# Substitutions in a minibinder against a YgiT-type zinc finger protein

The target is a YgiT-type zinc finger domain-containing protein.

Target sequence: MTEKANKAMTPFELCPVCGGDVIEKEVEKLILGGNNTAVVHVNAEVCTHCGERLYSKKTITLFEHIRSRLTTGDVAGFLPMGQTYKVAG

Starting minibinder: SMKELMALIKELVDTLLEAGISEKEAEKVGELAIEAMKGNPNPLIKEFHKVAGKIKSPKLRERAKELHLKIFKSIFPEFFDKNN

None of these binders has been made or assayed, so every structure and binding effect described here is a prediction.

## E25K and E66R

With E25K in binder helix 2 and E66R in helix 4, predicted affinity is essentially unchanged. Neither position holds a steady contact with the target before or after, which probably explains why reversing their charges matters so little. The starting design remains the parent, meaning the best design so far and the one each new variant is built on and compared with.

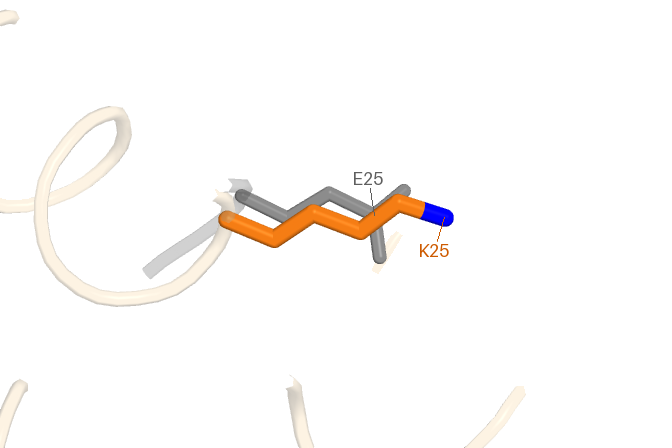
Close-up of E25K, with the old side chain in gray and the new in orange; target residues, otherwise blue, are too distant to appear. Each close-up shows one of several predicted models, with close polar atoms joined by dashes; the text follows the consensus of the predictions, so the two can differ.

## N42I and H49M

Combining N42I and H49M in helix 3 is predicted to impair binding severely. In the parent, N42 hydrogen-bonds to the target backbone at P11, E13 and L14, while H49 lies against target C18 and G19 and bonds to the G19 backbone. The variant cannot be placed reliably on the target, so there are no new contacts to read and no way to divide the loss between the substitutions. Both are dropped.

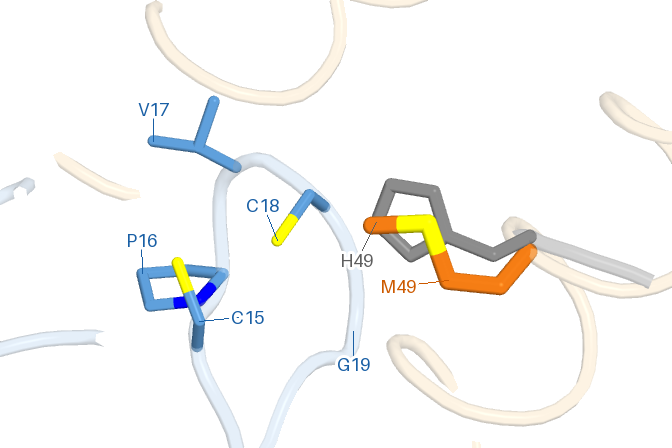
H49M beside target residues C15 through G19.

## H49F

H49F alone is predicted to improve binding. The phenylalanine gives up the hydrogen bond to target G19 but covers more of that loop, reaching P16 and V17 as well as C18 and G19. Binder H68 and L69, in helix 4, also settle against target P16. This largely nonpolar patch seems to reward broad hydrophobic coverage more than the polar bond it replaces. The variant becomes the parent.

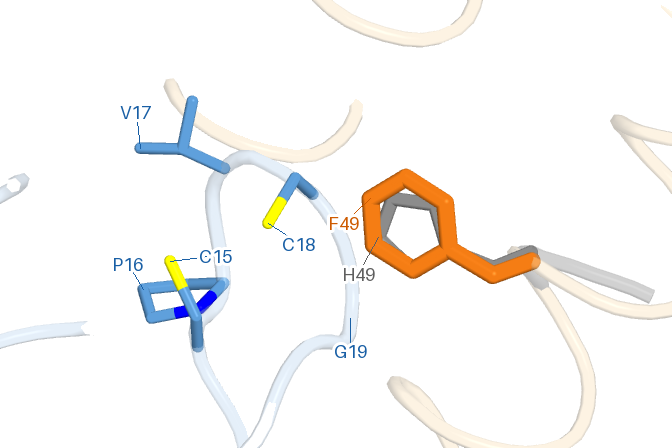
H49F with target C15, P16, V17, C18 and G19.

## N42R

Predicted affinity falls with N42R in helix 3. The arginine forms a salt bridge with target E13 but makes none of the asparagine's hydrogen bonds to the backbone of P11, E13 and L14. A short amide can both donate and accept hydrogen bonds at close range, and a charge pair on a long, flexible side chain is apparently a poor exchange. The parent keeps N42.

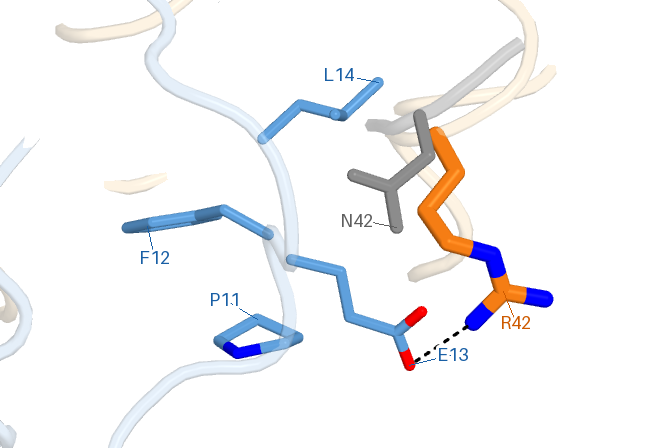
N42R next to target P11, F12, E13 and L14.

## N42L and I45M

The variant carrying N42L and I45M, both in helix 3, is predicted to bind much more weakly. Binder L42 touches target E13 and L14, but although leucine is close to asparagine in size, its side chain cannot hydrogen-bond. Binder M45 retains the isoleucine's contacts with target F12, L14 and P16 and loses C15. Leaving the target backbone without its polar partner is a plausible cause, though the methionine may contribute. Neither substitution is kept.

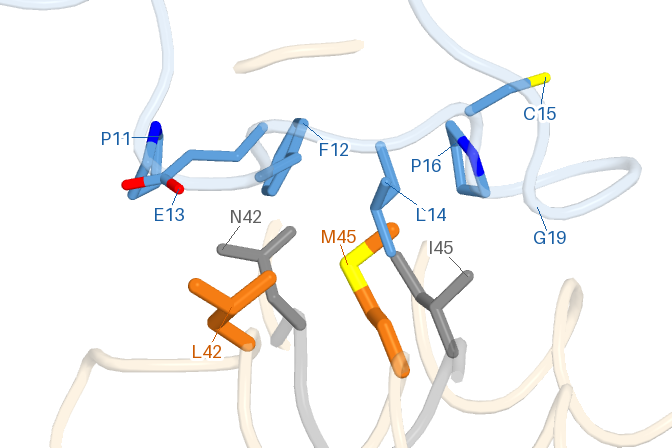
N42L and I45M against target P11 through P16 and G19.

## N42Y

The predicted effect of N42Y is strongly negative. No dependable bound arrangement emerges, so the tyrosine's contacts are unknown. Its ring is probably too large to sit where the asparagine meets the target backbone. Because this substitution comes alone, it shows that a change at binder position 42 is enough to disrupt the modelled complex. The parent stands.

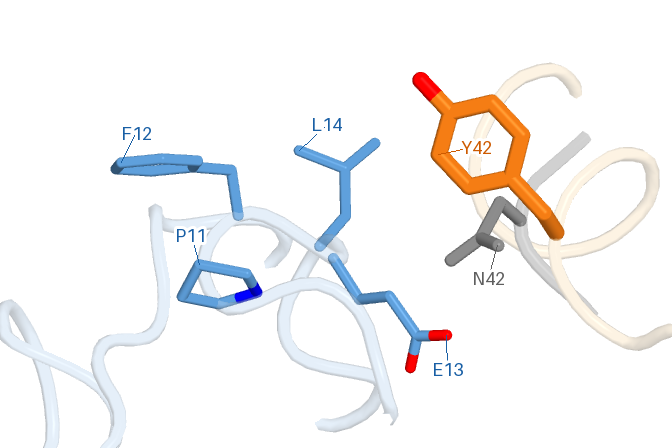
N42Y shown with target residues P11 through L14.

## K65M and F79V

Predicted affinity is lower with K65M in helix 4 and F79V in the binder's C-terminal loop. Position 65 only grazes target V17 with either side chain. Binder F79 rests on target T10, P11 and S56, whereas V79 meets M9 and F12 and pairs its backbone with that of Y55. Nearby, binder G39 and N40 engage target T10, and N42 loses its bond to target L14. The smaller valine may let this region rearrange unfavorably, but its effect is not isolated. Both substitutions are set aside.

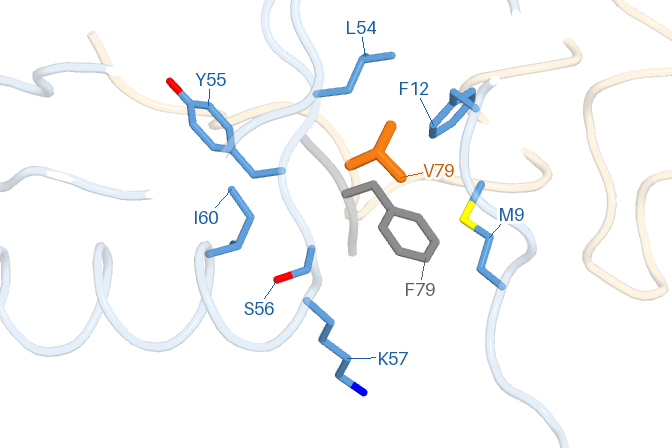
F79V among target M9, F12, L54 through K57, and I60.

## P41F and N83S

Together, P41F in helix 3 and N83S near the C-terminus are predicted to impair binding. The binder's proline fits against target P11 and F12, while the phenylalanine reaches only F12. The serine lets go of target R67. Binder N42 also loses its bond to target L14, and I45 its contact with C15, suggesting that the bulky ring displaces its neighbors, although the serine's share is unknown. The parent is retained.

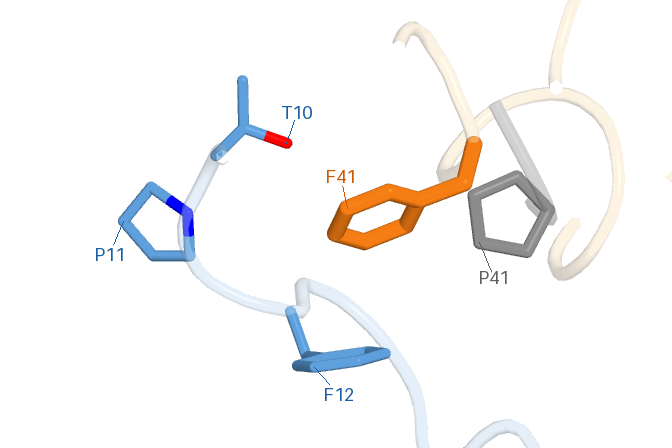
P41F beside target T10, P11 and F12.

## N83L

N83L leaves predicted affinity about where it was. The binder's asparagine leans on target R67, and the leucine merely brushes R67 and K29. Since loosening this contact has so little consequence, position 83 appears to contribute little to the interface. The substitution is not adopted.

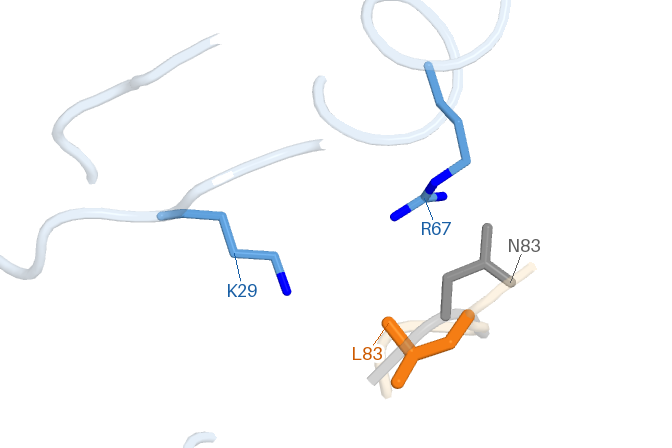
N83L near target K29 and R67.

## P41Y

With P41Y, the binder is predicted to bind more weakly. The tyrosine keeps contact with target F12 and adds a hydrogen bond to the T10 backbone, but gives up P11. As in the variant containing P41F, binder N42 loses its bond to target L14, I45 leaves C15 and L69 leaves P16. The recurring pattern suggests that an aromatic ring here disturbs the surrounding fit by more than a new bond can repay. P41 stays.

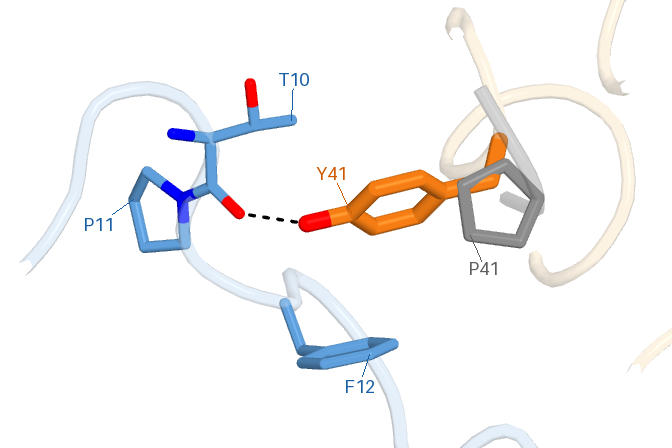
P41Y with target residues T10 through F12.

## N83D

The predicted effect of N83D is neutral. The aspartate keeps the contact with target R67 and adds a salt bridge to it. A charge pair so near the binder's end may be too mobile and too exposed to water to yield much, which agrees with the indifference to leucine here. The parent keeps N83.

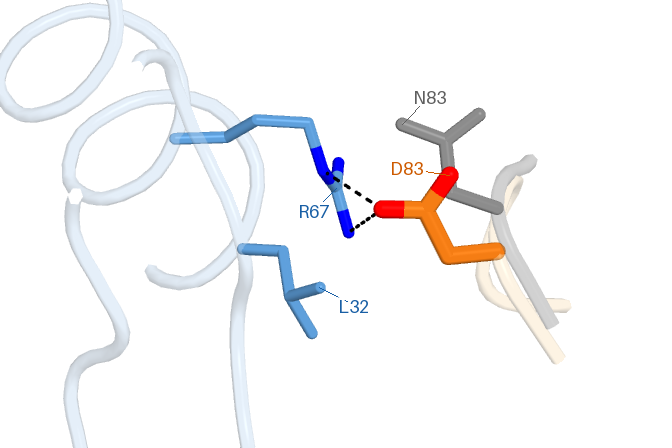
N83D alongside target L32 and R67.

## F79H

Predicted affinity rises with F79H in the C-terminal loop. The histidine preserves the phenylalanine's contacts with target T10, P11 and S56, and hydrogen-bonds to the backbone of target Y55 through both its own backbone and its side chain. Binder D81 comes to rest against Y55 too, though it also nears the like-charged target E64. V79 made the backbone pairing as well, so the likely advantage is a ring that keeps the original fit while adding a polar bond. This variant is the new parent.

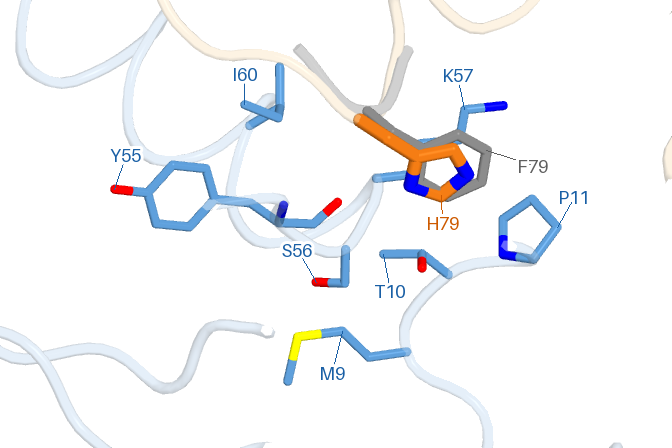
F79H between target M9 through P11 and Y55, S56, K57 and I60.

## I45Q and K46M

I45Q and K46M, adjacent in helix 3, make predicted affinity fall sharply. Binder I45 nestles among target F12, L14, C15 and P16, whereas the glutamine touches only L14 and bonds to its backbone. Position 46 skims L14 in both designs. Binder N42 loses its bond to that residue, and F49 and H68 each lose an interaction with target P16. A polar group in this hydrophobic center is the likelier cause, though the pair cannot be separated here. Neither is carried forward.

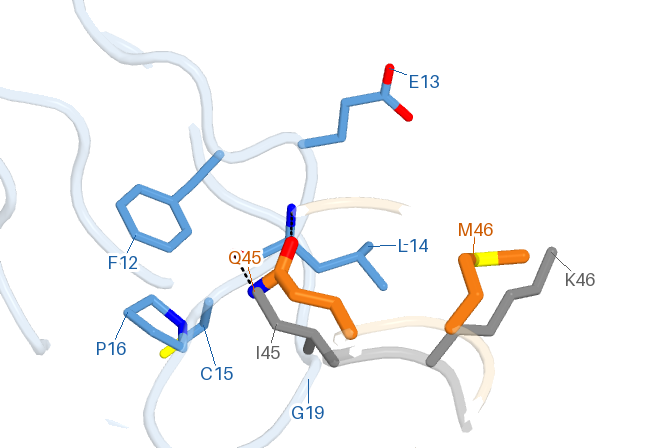
I45Q and K46M facing target F12 through P16 and G19.

## F76K and E78I

The predicted effect of F76K with E78I, both in the C-terminal loop, is negative. In the parent, F76 covers target P11 and F12 while E78 lies along target K57. In the variant the binder shifts, with K76 meeting target M9 and I78 turning toward F12 and L54. Binder P41 and H79 both lose hold of target P11. Exchanging the charged and hydrophobic positions may force the loop into a poorer arrangement. The parent is unchanged.

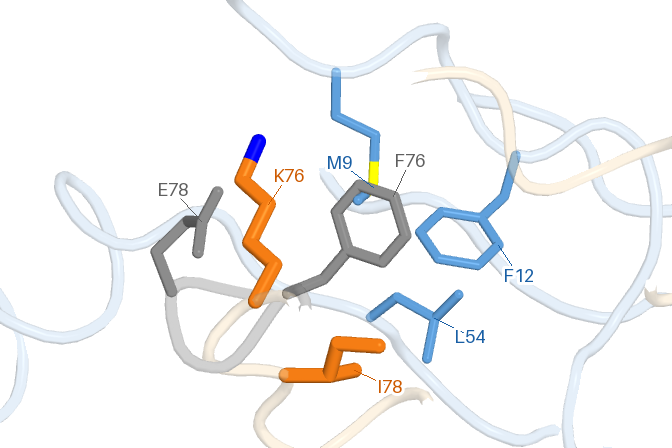
F76K and E78I near target M9, F12 and L54, with the old binder laid onto the new pose.

## K46R

K46R in helix 3 makes no appreciable difference to predicted affinity. The arginine lies more fully against target L14 than the lysine does, but the charge is the same and the other contacts hold steady. The position seems peripheral, and the parent keeps its lysine.

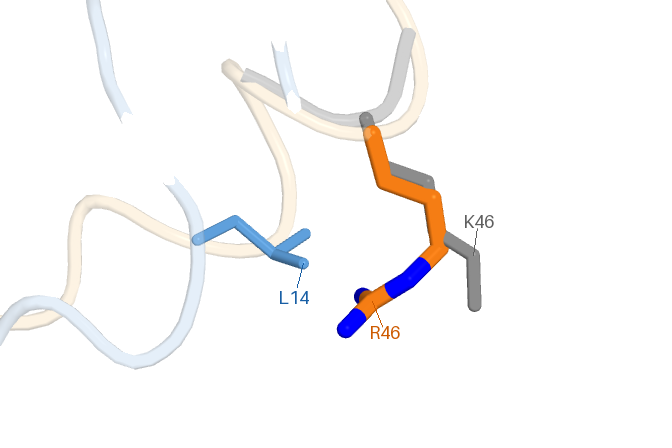
K46R next to target L14.

## A19G and F72I

The variant with A19G in helix 1 and F72I in helix 4 is predicted to bind more tightly. Position 19 has no lasting contact with the target in either form, and I72 touches the same target residues as F72, namely F12 and P16. Binder H79 now reaches F12 as well. A smaller hydrophobic side chain may allow a closer fit, but the contacts explain little, and neither substitution is tried alone. Both pass into the parent.

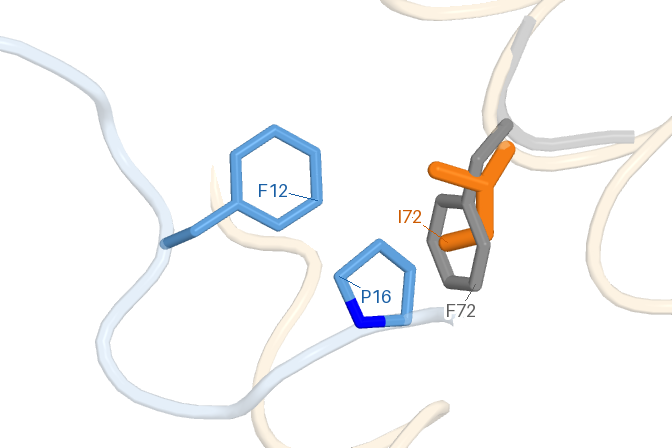
F72I against target F12 and P16.

## D81N

Predicted affinity is lower with D81N in the C-terminal loop. The aspartate forms salt bridges with target K29 and R67 and sits against Y55 and F63. The asparagine makes only glancing contact with target K29, I60, F63 and E64, and binder H79 loses its backbone pairing with Y55. The two side chains are alike in shape, so the charge probably anchors the loop, outweighing any repulsion from target E64. D81 is retained.

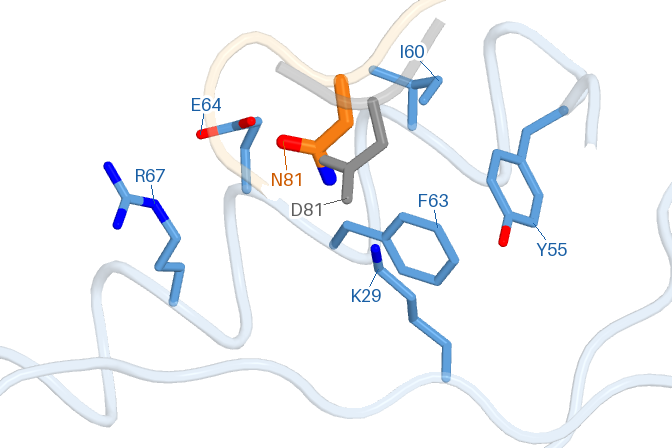
D81N among target K29, Y55, I60, F63, E64 and R67.

## The design with A19G, H49F, F72I and F79H

The best design overall carries these four substitutions. Its predicted affinity is much higher than that of the starting design, and its interface is modelled with confidence.

Final sequence: SMKELMALIKELVDTLLEGGISEKEAEKVGELAIEAMKGNPNPLIKEFFKVAGKIKSPKLRERAKELHLKIIKSIFPEHFDKNN

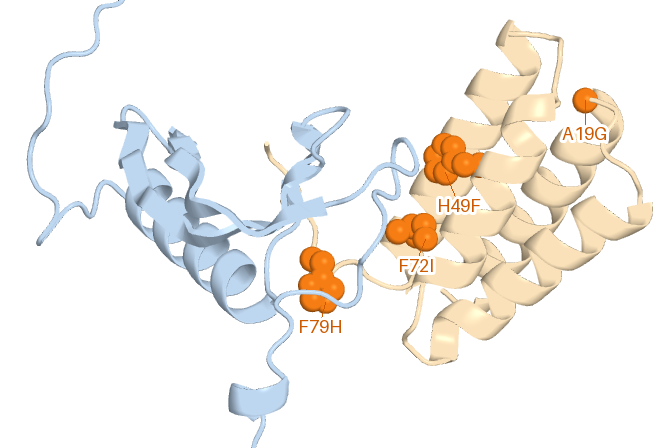
The whole final complex, with the target in pale blue, the binder in pale orange and the side chains that differ from the start as orange spheres.

## What this target wants from a binder

The predictions favor a hydrophobic surface fitted around the target loop from P11 to G19, especially F12 and P16. Binder I45, L69, I72, F76 and F80 supply it, and phenylalanine suits position 49 better than histidine. Beside that surface, they favor a compact proline at 41 and polar side chains that bond to the target backbone: asparagine at 42 for P11, E13 and L14, and histidine at 79 for Y55. Binder H68 bonds similarly to target P16 but is never varied. A negative charge at binder position 81 is preferred for target K29 and R67.

The predictions argue against replacing N42, putting an aromatic ring at 41 or neutralizing D81. Polar residues at 45 or 76 and valine at 79 also look unfavorable, though that evidence comes only from paired substitutions. Binder positions 25, 46, 66 and 83 appear to offer little gain. An added hydrogen bond or salt bridge is not enough in itself, and it tends to be a poor trade when the surrounding fit is disturbed.